Student: What is the target, and where does the binder sit?

Tutor: It is chorismate mutase from Selenomonadaceae. The binder, a nanobody, is modelled against a helix, a nearby strand and adjoining loops. Every structure and binding outcome here is computed, not measured.

Student: Here is the target: MQGIRGAITVENDTKEEIIVAVQKMLKSILSENDITSEDIGAAIFSATDDIKSAFPAFAARQLPGWNLVPLFDAQQLDIENSIRKCIRVLLLVNTDKTQKEIKHIYLGRAATLRPDIH

And the starting nanobody: QVQLQESGGGLVQPGGSLRLSCAASGDLSSIDFVGWYRQAPGHQRELVAVKISGDFSIYTESVKGRFTISRDNARKMVYLQMNSLKPEDTAVYYCNAEKFVGGGGYVYSHEYWGQGTQVTVSS

In silico complex, binder last:
Amino acid sequence: MQGIRGAITVENDTKEEIIVAVQKMLKSILSENDITSEDIGAAIFSATDDIKSAFPAFAARQLPGWNLVPLFDAQQLDIENSIRKCIRVLLLVNTDKTQKEIKHIYLGRAATLRPDIH
Amino acid sequence: QVQLQESGGGLVQPGGSLRLSCAASGDLSSIDFVGWYRQAPGHQRELVAVKISGDFSIYTESVKGRFTISRDNARKMVYLQMNSLKPEDTAVYYCNAEKFVGGGGYVYSHEYWGQGTQVTVSS
């Protein structure tokens, strides 16, 4: 079992932008790590308090093959000067990959969460 | 360098149709997501449509059933078919492309934007 992290931001708090953002993030995680939704034991989302127009779990449920994936939405910690309008996920997955082989996904303004990646 | 060039905008009457085209050039050999955004004067740029996969696209509510995004990979073209146009659809329309870039166990993306094409729907 391995954990896979993702993060993405939206520019506007709208239902459609949240759905697009979550689905881009999840599709990227699955393709870059060679997994399918059947490999996912759980998906734990967090969102900053300026995300109000849709649950991240709702966006995930709209993807084909995600109807049986356990989903949970949490409030992101409200830390001063942290990235705004940000959605994060932790996937718990069944895989033969090692931690070193896992690829974590940082899209939009969330790329600044790992400034050492440049 | 990746460049995007929109075309097909113009003046149209309410109820009319337009097809926007977006040509990709440069080193955009694999694009992970394509989309269309629009911006009216005094407003933020907003989502119109994004193609999530070959069979799945997301549209902003106000254009559902009227607009269709499509992609021709062989010609490196993205299209937006716009039917039943309304004055509220008046805006500059921008083509957007997103390409994943990886390294060191992390993946991020580069975004590319066109210069925009004006669509004006007047009564």
């Amino acid at each position: 079992m391995q954990g896979i992290r993702g993060a993405i931001t939206v520019e506007n708090d709208t239902k459609e932008e949240i759905i697009v953002a979550v689905q881009k993030m999840l599709k990227s995680i699955l393709s870059e790590n060679d997994i399918t939704s059947e490999d996912i034991g759980a998906a734990i989302f967090s969102a900053t308090d300026d995300i109000k127009s849709a649950f991240p779990a709702f966006a995930a449920r709209q993807l084909p093959g995600w109807n049986l994936v356990p989903l949970f939405d949490a409030q992101q910690l409200d830390i001063e000067n942290s990235i705004r309008k940000c959605i994060r996920v932790l996937l718990l997955v069944n895989t033969d990959k090692t931690q070193k082989e896992i690829k974590h996904i940082y899209l939009g303004r969330a790329a600044t969460l790992r400034p050492d990646i440049h | 360098q990746v460049q995007l060039q929109e075309s097909g905008g113009g003046l149209v009457q309410p109820g009319g149709s337009l097809r926007l085209s977006c040509a990709a050039s440069g080193d955009l050999s694999s694009i992970d997501f394509v989309g269309w955004y629009r911006q009216a004067p005094g407003h933020q740029r907003e989502l119109v449509a994004v193609k999530i996969s070959g069979d799945f696209s997301i549209y902003t509510e106000s254009v559902k059933g009227r607009f269709t995004i499509s992609r021709d990979n062989a010609r490196k073209m993205v299209y937006l078919q716009m039917n039943s146009l309304k004055p509220e659809d008046t805006a500059v329309y921008y083509c957007n492309a997103e390409k994943f870039v990886g390294g060191g166990g992390y993946v991020y993306s580069h975004e590319y934007w066109g210069q925009g094409t004006q669509v004006t729907v007047s009564s």

How do they meet?

Tutor: We number each chain sequentially, without an antibody scheme. CDR1, CDR2 and the framework cover the target helix around Val20 and Lys24, while CDR3 pairs with the backbone of target His104 and Tyr106.

Student: What happens with the binder edits G102V and Y108T?

Tutor: They are predicted to boost binding, making this candidate the running best. Valine reaches target Lys103 where glycine had no stable contact; threonine, like tyrosine, only grazes the target. The added packing may help, but neither edit is isolated.

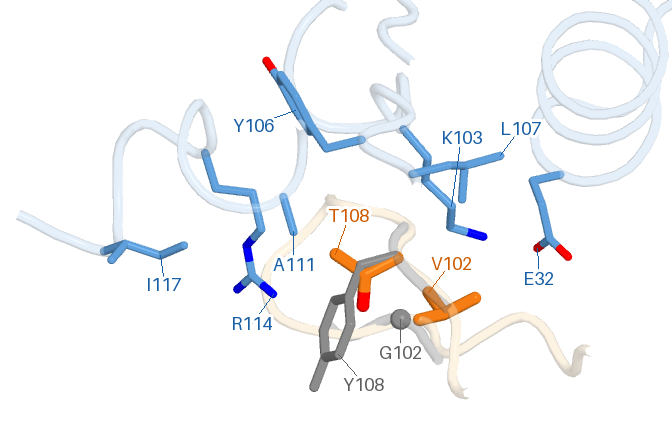
G102V and Y108T near target Lys103, Ala111 and Arg114, with old side chains gray, new ones orange and target residues blue. In every panel, a dashed line is a polar contact in that particular model; only those that persist from model to model count as bonds in the text.

Student: Building on that, F100E and G105A?

Tutor: The pair is predicted to be neutral, so it is not kept. Glutamate adds a hydrogen bond to target Ser28 but approaches the negative Glu32, while alanine pairs with target His104's backbone. Gains and repulsion may cancel.

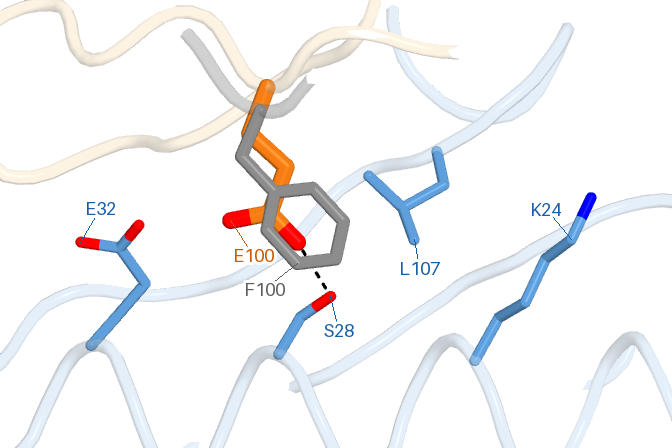
F100E beside target Ser28, Glu32 and Leu107.

Student: And S53D with Y106R?

Tutor: Predicted binding is about unchanged. Aspartate stays peripheral. Arginine loses tyrosine's packing with target His104, Pro115 and Asp116, perhaps compensating through hydrogen bonds to the backbone of Ala111, Leu113 and Arg114.

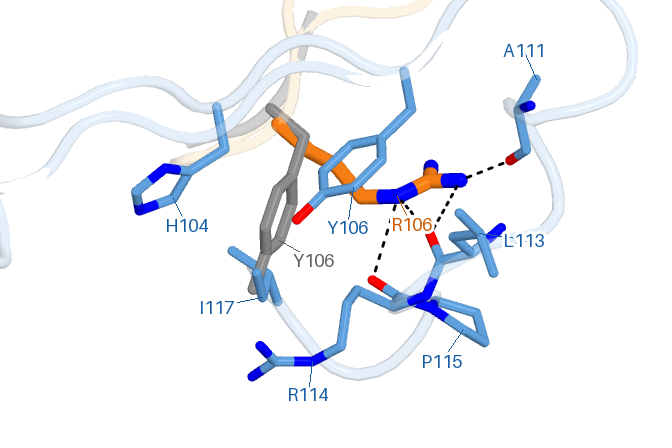
Y106R among target Tyr106, Ala111, Leu113 and Arg114.

Student: What about V107L and S109N?

Tutor: This candidate is predicted to bind far worse. Leucine preserves the strand pairing but loses target Lys103, while asparagine gains target Leu107 and Gly108. Valine's branching near the backbone may suit a strand better, though the contacts hardly explain so large a drop.

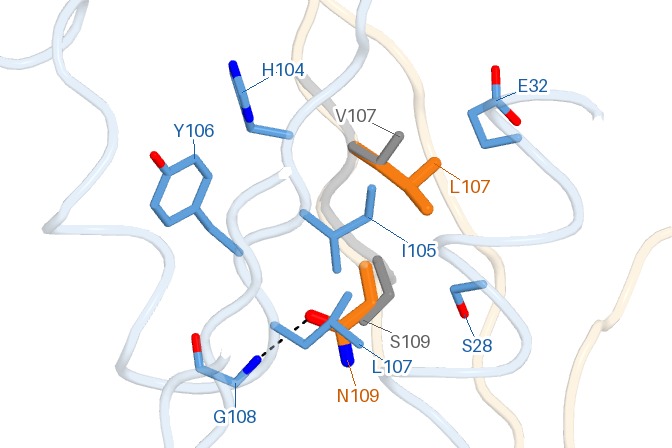
V107L and S109N with target Glu32, Ile105, Leu107 and Gly108.

Student: V50A and G103N?

Tutor: They are predicted to diminish binding. Alanine still meets target Val20, and asparagine, like glycine, only brushes target Arg114. The smaller alanine may cover that hydrophobic spot less fully.

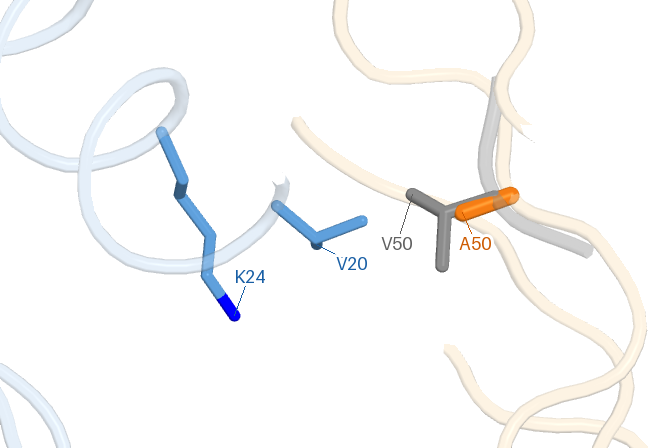
V50A near target Val20 and Lys24.

Student: How do F33L and I52Y fare?

Tutor: The prediction is deleterious. Leucine keeps target Lys24 but loses Lys27. Tyrosine lies against target Lys24 and Lys27, giving up isoleucine's contacts with Val20 and Gln23, so the ring may fit this helix poorly.

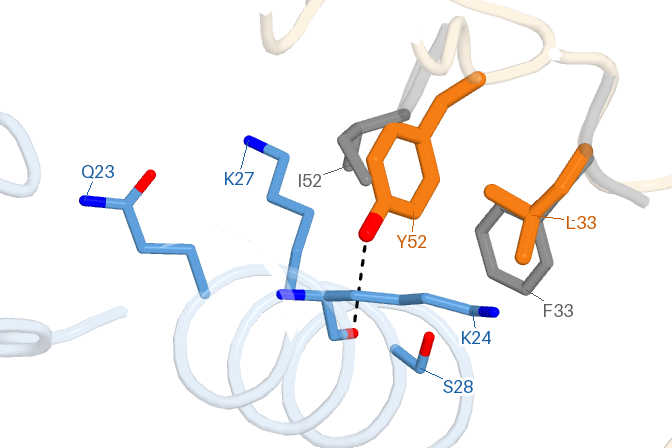
I52Y and F33L near target Gln23, Lys24 and Lys27, with the old binder overlaid on the new pose.

Student: V107T with S109E?

Tutor: Much worse binding is predicted. Threonine is shaped like valine but polar; it loses packing with target Glu32 and Lys103 and the backbone bond to target Tyr106. Glutamate bonds to target Gly108's backbone. Weakened strand pairing is a plausible cause.

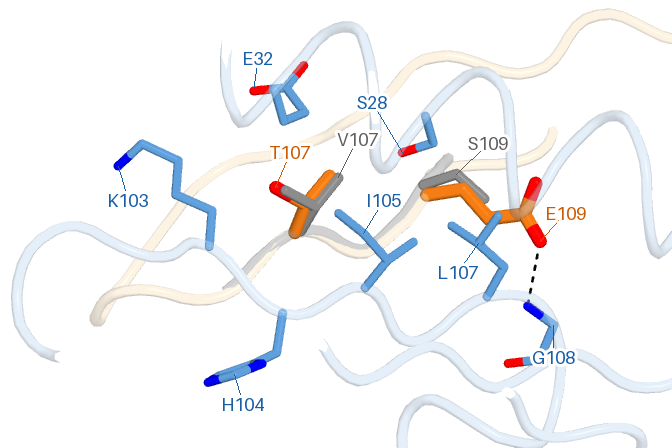
V107T and S109E beside target Glu32, Lys103, Ile105 and Gly108.

Student: F56W and Y59N?

Tutor: These are predicted to be neutral. Tryptophan swaps packing against target Gln23 for a hydrogen bond and reaches Gln62. Binder position 59 remains at the fringe, near target Glu16.

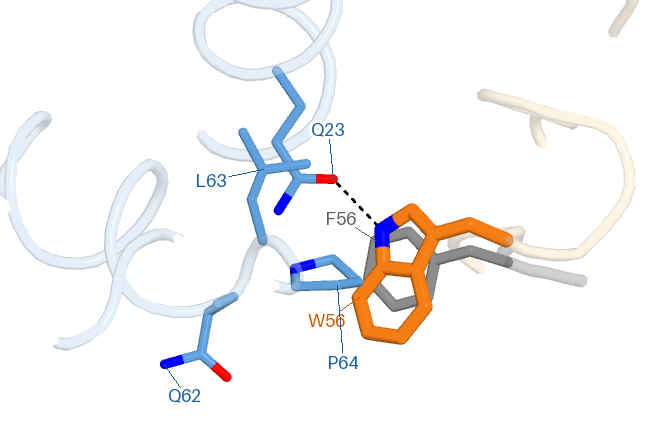
F56W with target Gln23, Gln62 and Pro64.

Student: What do F33V and G105S do?

Tutor: Predicted binding holds steady. Valine retains target Lys24 but not Lys27, while serine bonds to the backbone of target Lys100 and His104. In this combination, a ring at binder position 33 seems dispensable.

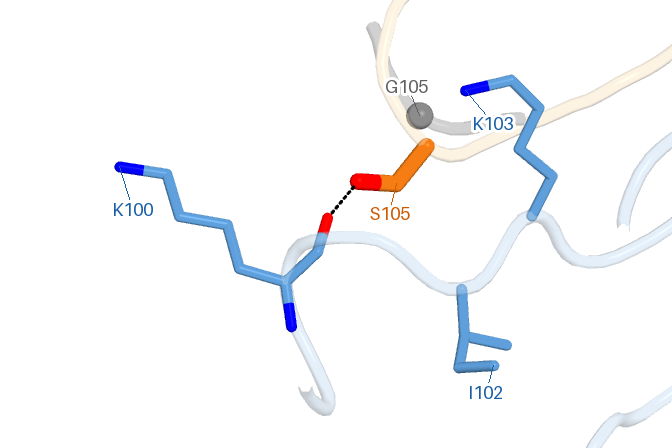
G105S near target Lys100, Ile102 and Lys103.

Student: I58L and S109N?

Tutor: The candidate is predicted to bind worse. Leucine keeps target Ile19 and Val20 but loses Glu16, and two CDR2 neighbours lose target Gln23. Asparagine again reaches target Leu107 and Gly108. Every candidate altering binder Ser109 so far has suffered, so that edit may share the blame.

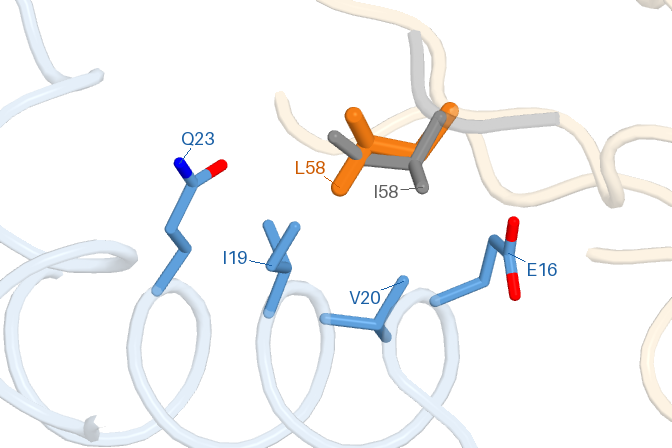
I58L against target Glu16, Ile19 and Val20.

Student: F33Q with F100L?

Tutor: Together they are predicted to be strongly deleterious. Glutamine keeps only target Lys24, and leucine largely withdraws from target Ser28 and Leu107. Removing both rings may loosen the cover over the helix.

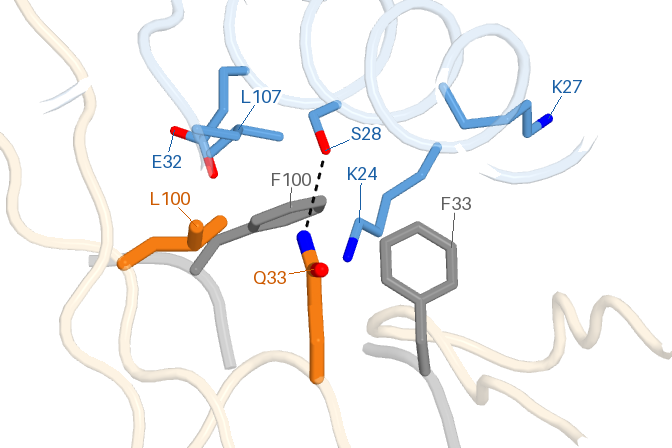
F100L and F33Q with target Lys24, Lys27, Ser28 and Leu107.

Student: I52W and S53W?

Tutor: Binding is predicted to diminish. Binder Trp52 spreads over target Val20, Gln23, Lys24 and Lys27 but loses the backbone hydrogen bond to Lys27, and binder Trp53 finds no lasting partner. More bulk apparently brings no better fit.

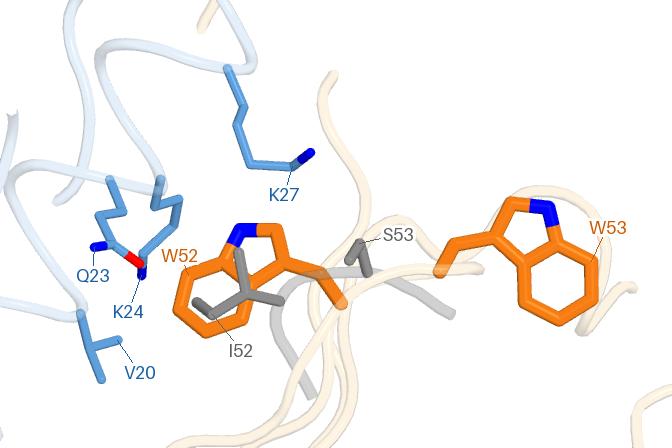
I52W and S53W near target Val20, Gln23, Lys24 and Lys27.

Student: I52Y with Y106K?

Tutor: That candidate is predicted to bind much worse. The new tyrosine rests on target Lys27 alone. Lysine keeps target Tyr106 and bonds to Ala111's backbone, but drops His104, Arg114, Pro115 and Asp116. Thinner packing at both patches probably matters.

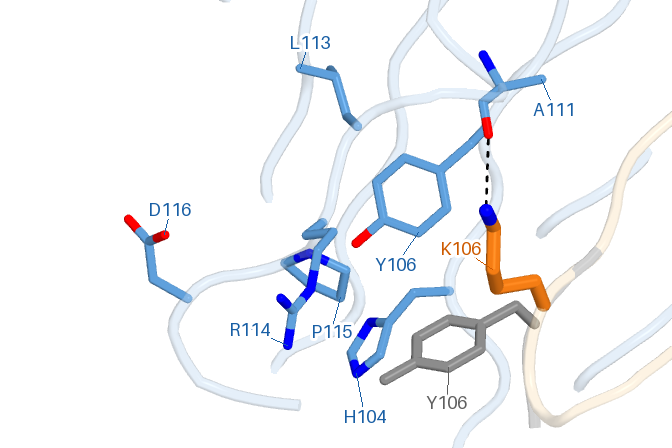
Y106K among target His104, Tyr106, Ala111 and Arg114.

Student: Y106F and T108V?

Tutor: They are predicted to diminish binding sharply. Phenylalanine loses target Arg114 and Asp116, while valine settles against target Ala111. Each edit removes a hydroxyl, which suggests this charged loop prefers some polarity.

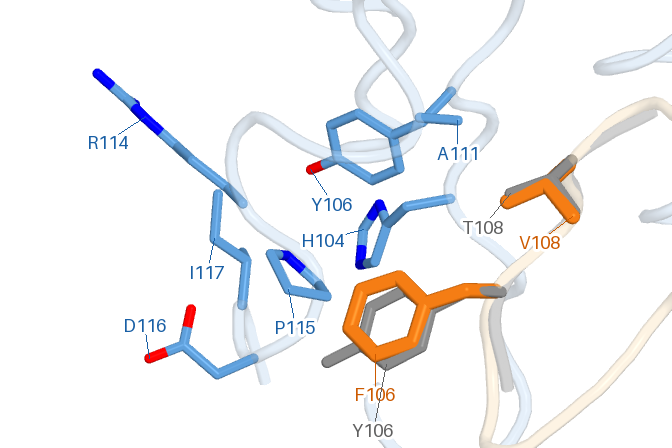
Y106F and T108V with target Ala111, Arg114, Pro115 and Asp116.

Student: F56I and G105R?

Tutor: These are predicted to be beneficial, and they join G102V and Y108T in the running best. Isoleucine contacts target Pro64 instead of Gln23. Arginine lies along target Lys100 and pairs with His104's backbone. Alanine and serine made that bond in neutral candidates, so the new packing may matter more.

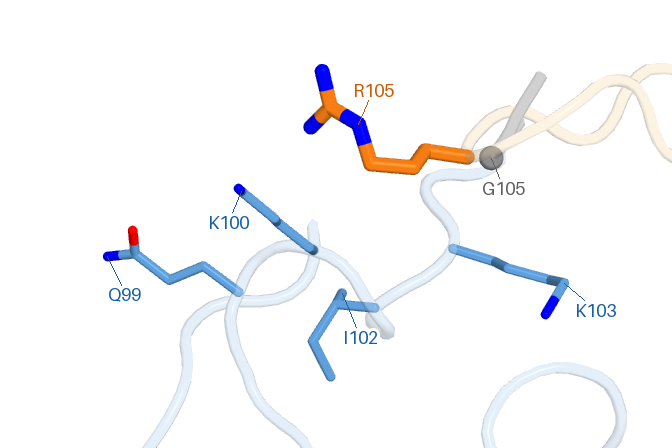
G105R beside target Gln99, Lys100 and Lys103.

Student: From there, I58V and F100L?

Tutor: The candidate is predicted to bind better and becomes the running best. Valine keeps target Ile19 and Val20; leucine keeps target Ser28 but loses Leu107. The contacts do not explain the gain. F100L's earlier poor showing may reflect its pairing with F33Q or the different background.

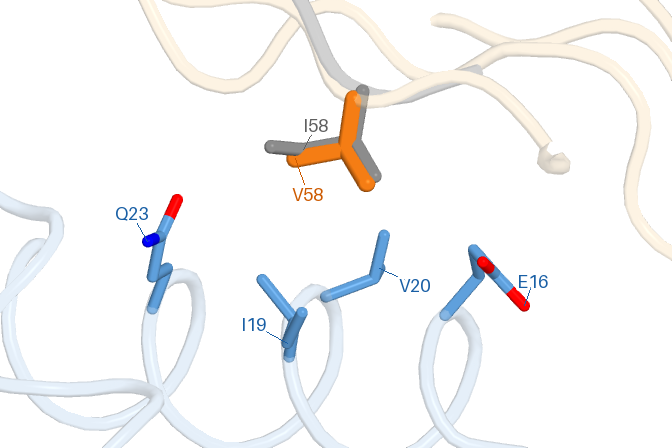
I58V against target Ile19 and Val20.

Student: F33L with V107S?

Tutor: The prediction is strongly deleterious. Leucine still meets target Lys24. Serine retains the strand pairing and hydrogen-bonds to target Glu32, but loses valine's packing with Glu32, Lys103 and Ile105. A polar bond seems a poor substitute there.

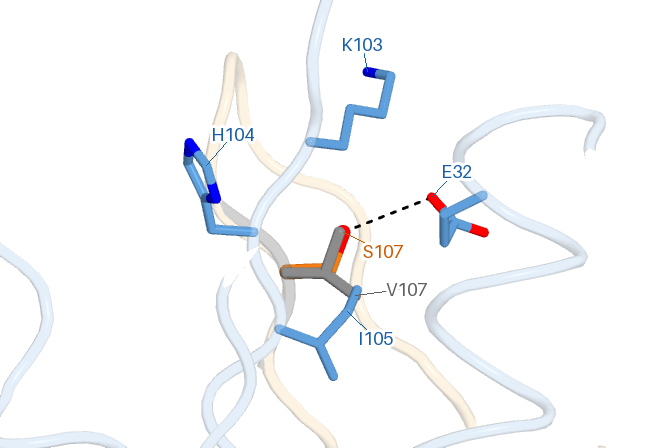
V107S with target Glu32, Lys103 and Ile105.

Student: G104H and Y106H?

Tutor: They are predicted to be neutral, leaving the running best unchanged. Binder His104 gains a backbone hydrogen bond with target Lys103, perhaps offsetting binder His106, which retains only target Tyr106 and Arg114.

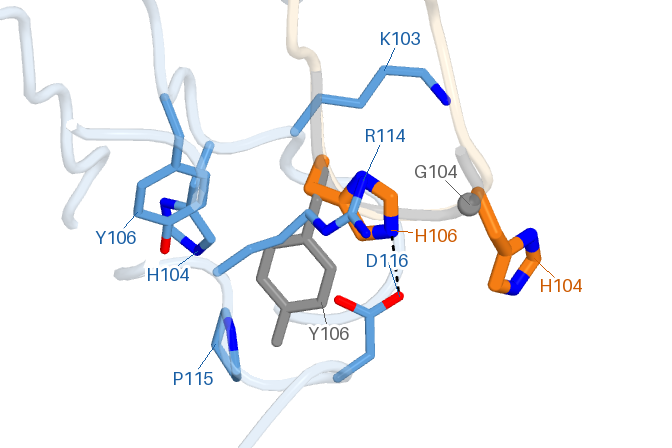
Y106H and G104H near target Lys103, Tyr106 and Arg114.

Student: Which design is best overall?

Tutor: The one carrying F56I, I58V, F100L, G102V, G105R and Y108T. It is predicted to bind far better than the start, with a confidently modelled interface.

Its sequence is: QVQLQESGGGLVQPGGSLRLSCAASGDLSSIDFVGWYRQAPGHQRELVAVKISGDISVYTESVKGRFTISRDNARKMVYLQMNSLKPEDTAVYYCNAEKLVVGGRYVTSHEYWGQGTQVTVSS

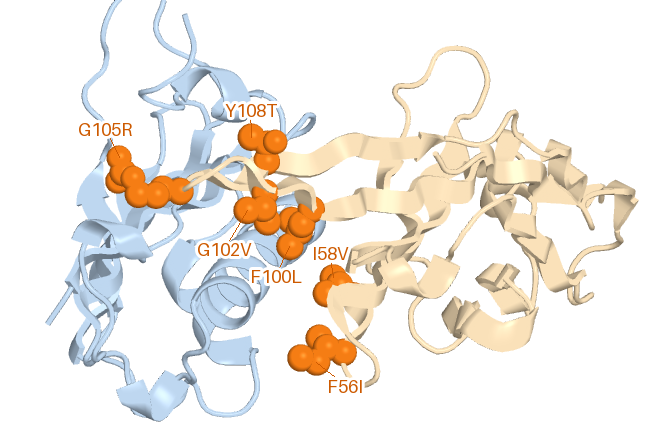
The final complex, with the target pale blue, the binder pale orange and side chains differing from the start as orange spheres.

Student: So what does this target want from a binder?

Tutor: The edits came in pairs, so single-position preferences are inferences. Along the target strand, the predictions favor CDR3 backbone pairing with compact, hydrophobic binder Val107, while binder Val102 and Arg105 rest against target lysines. Facing the target's Arg114 loop, they favor side chains that combine packing with polarity, such as binder Tyr106 and Thr108.

On the helix, they favor moderately sized aliphatic groups: binder Leu47, Val50, Ile52 and Val58 around target Val20, and binder Leu100 on target Ser28. Nearby, binder Ile56 meets target Pro64. Target Lys24 is held by binder Phe33 and a salt bridge from the unedited Glu98.

On the binder, the predictions suggest avoiding large rings at 52, alanine at 50, replacements for Val107 or Ser109, and removing both hydroxyls at 106 and 108.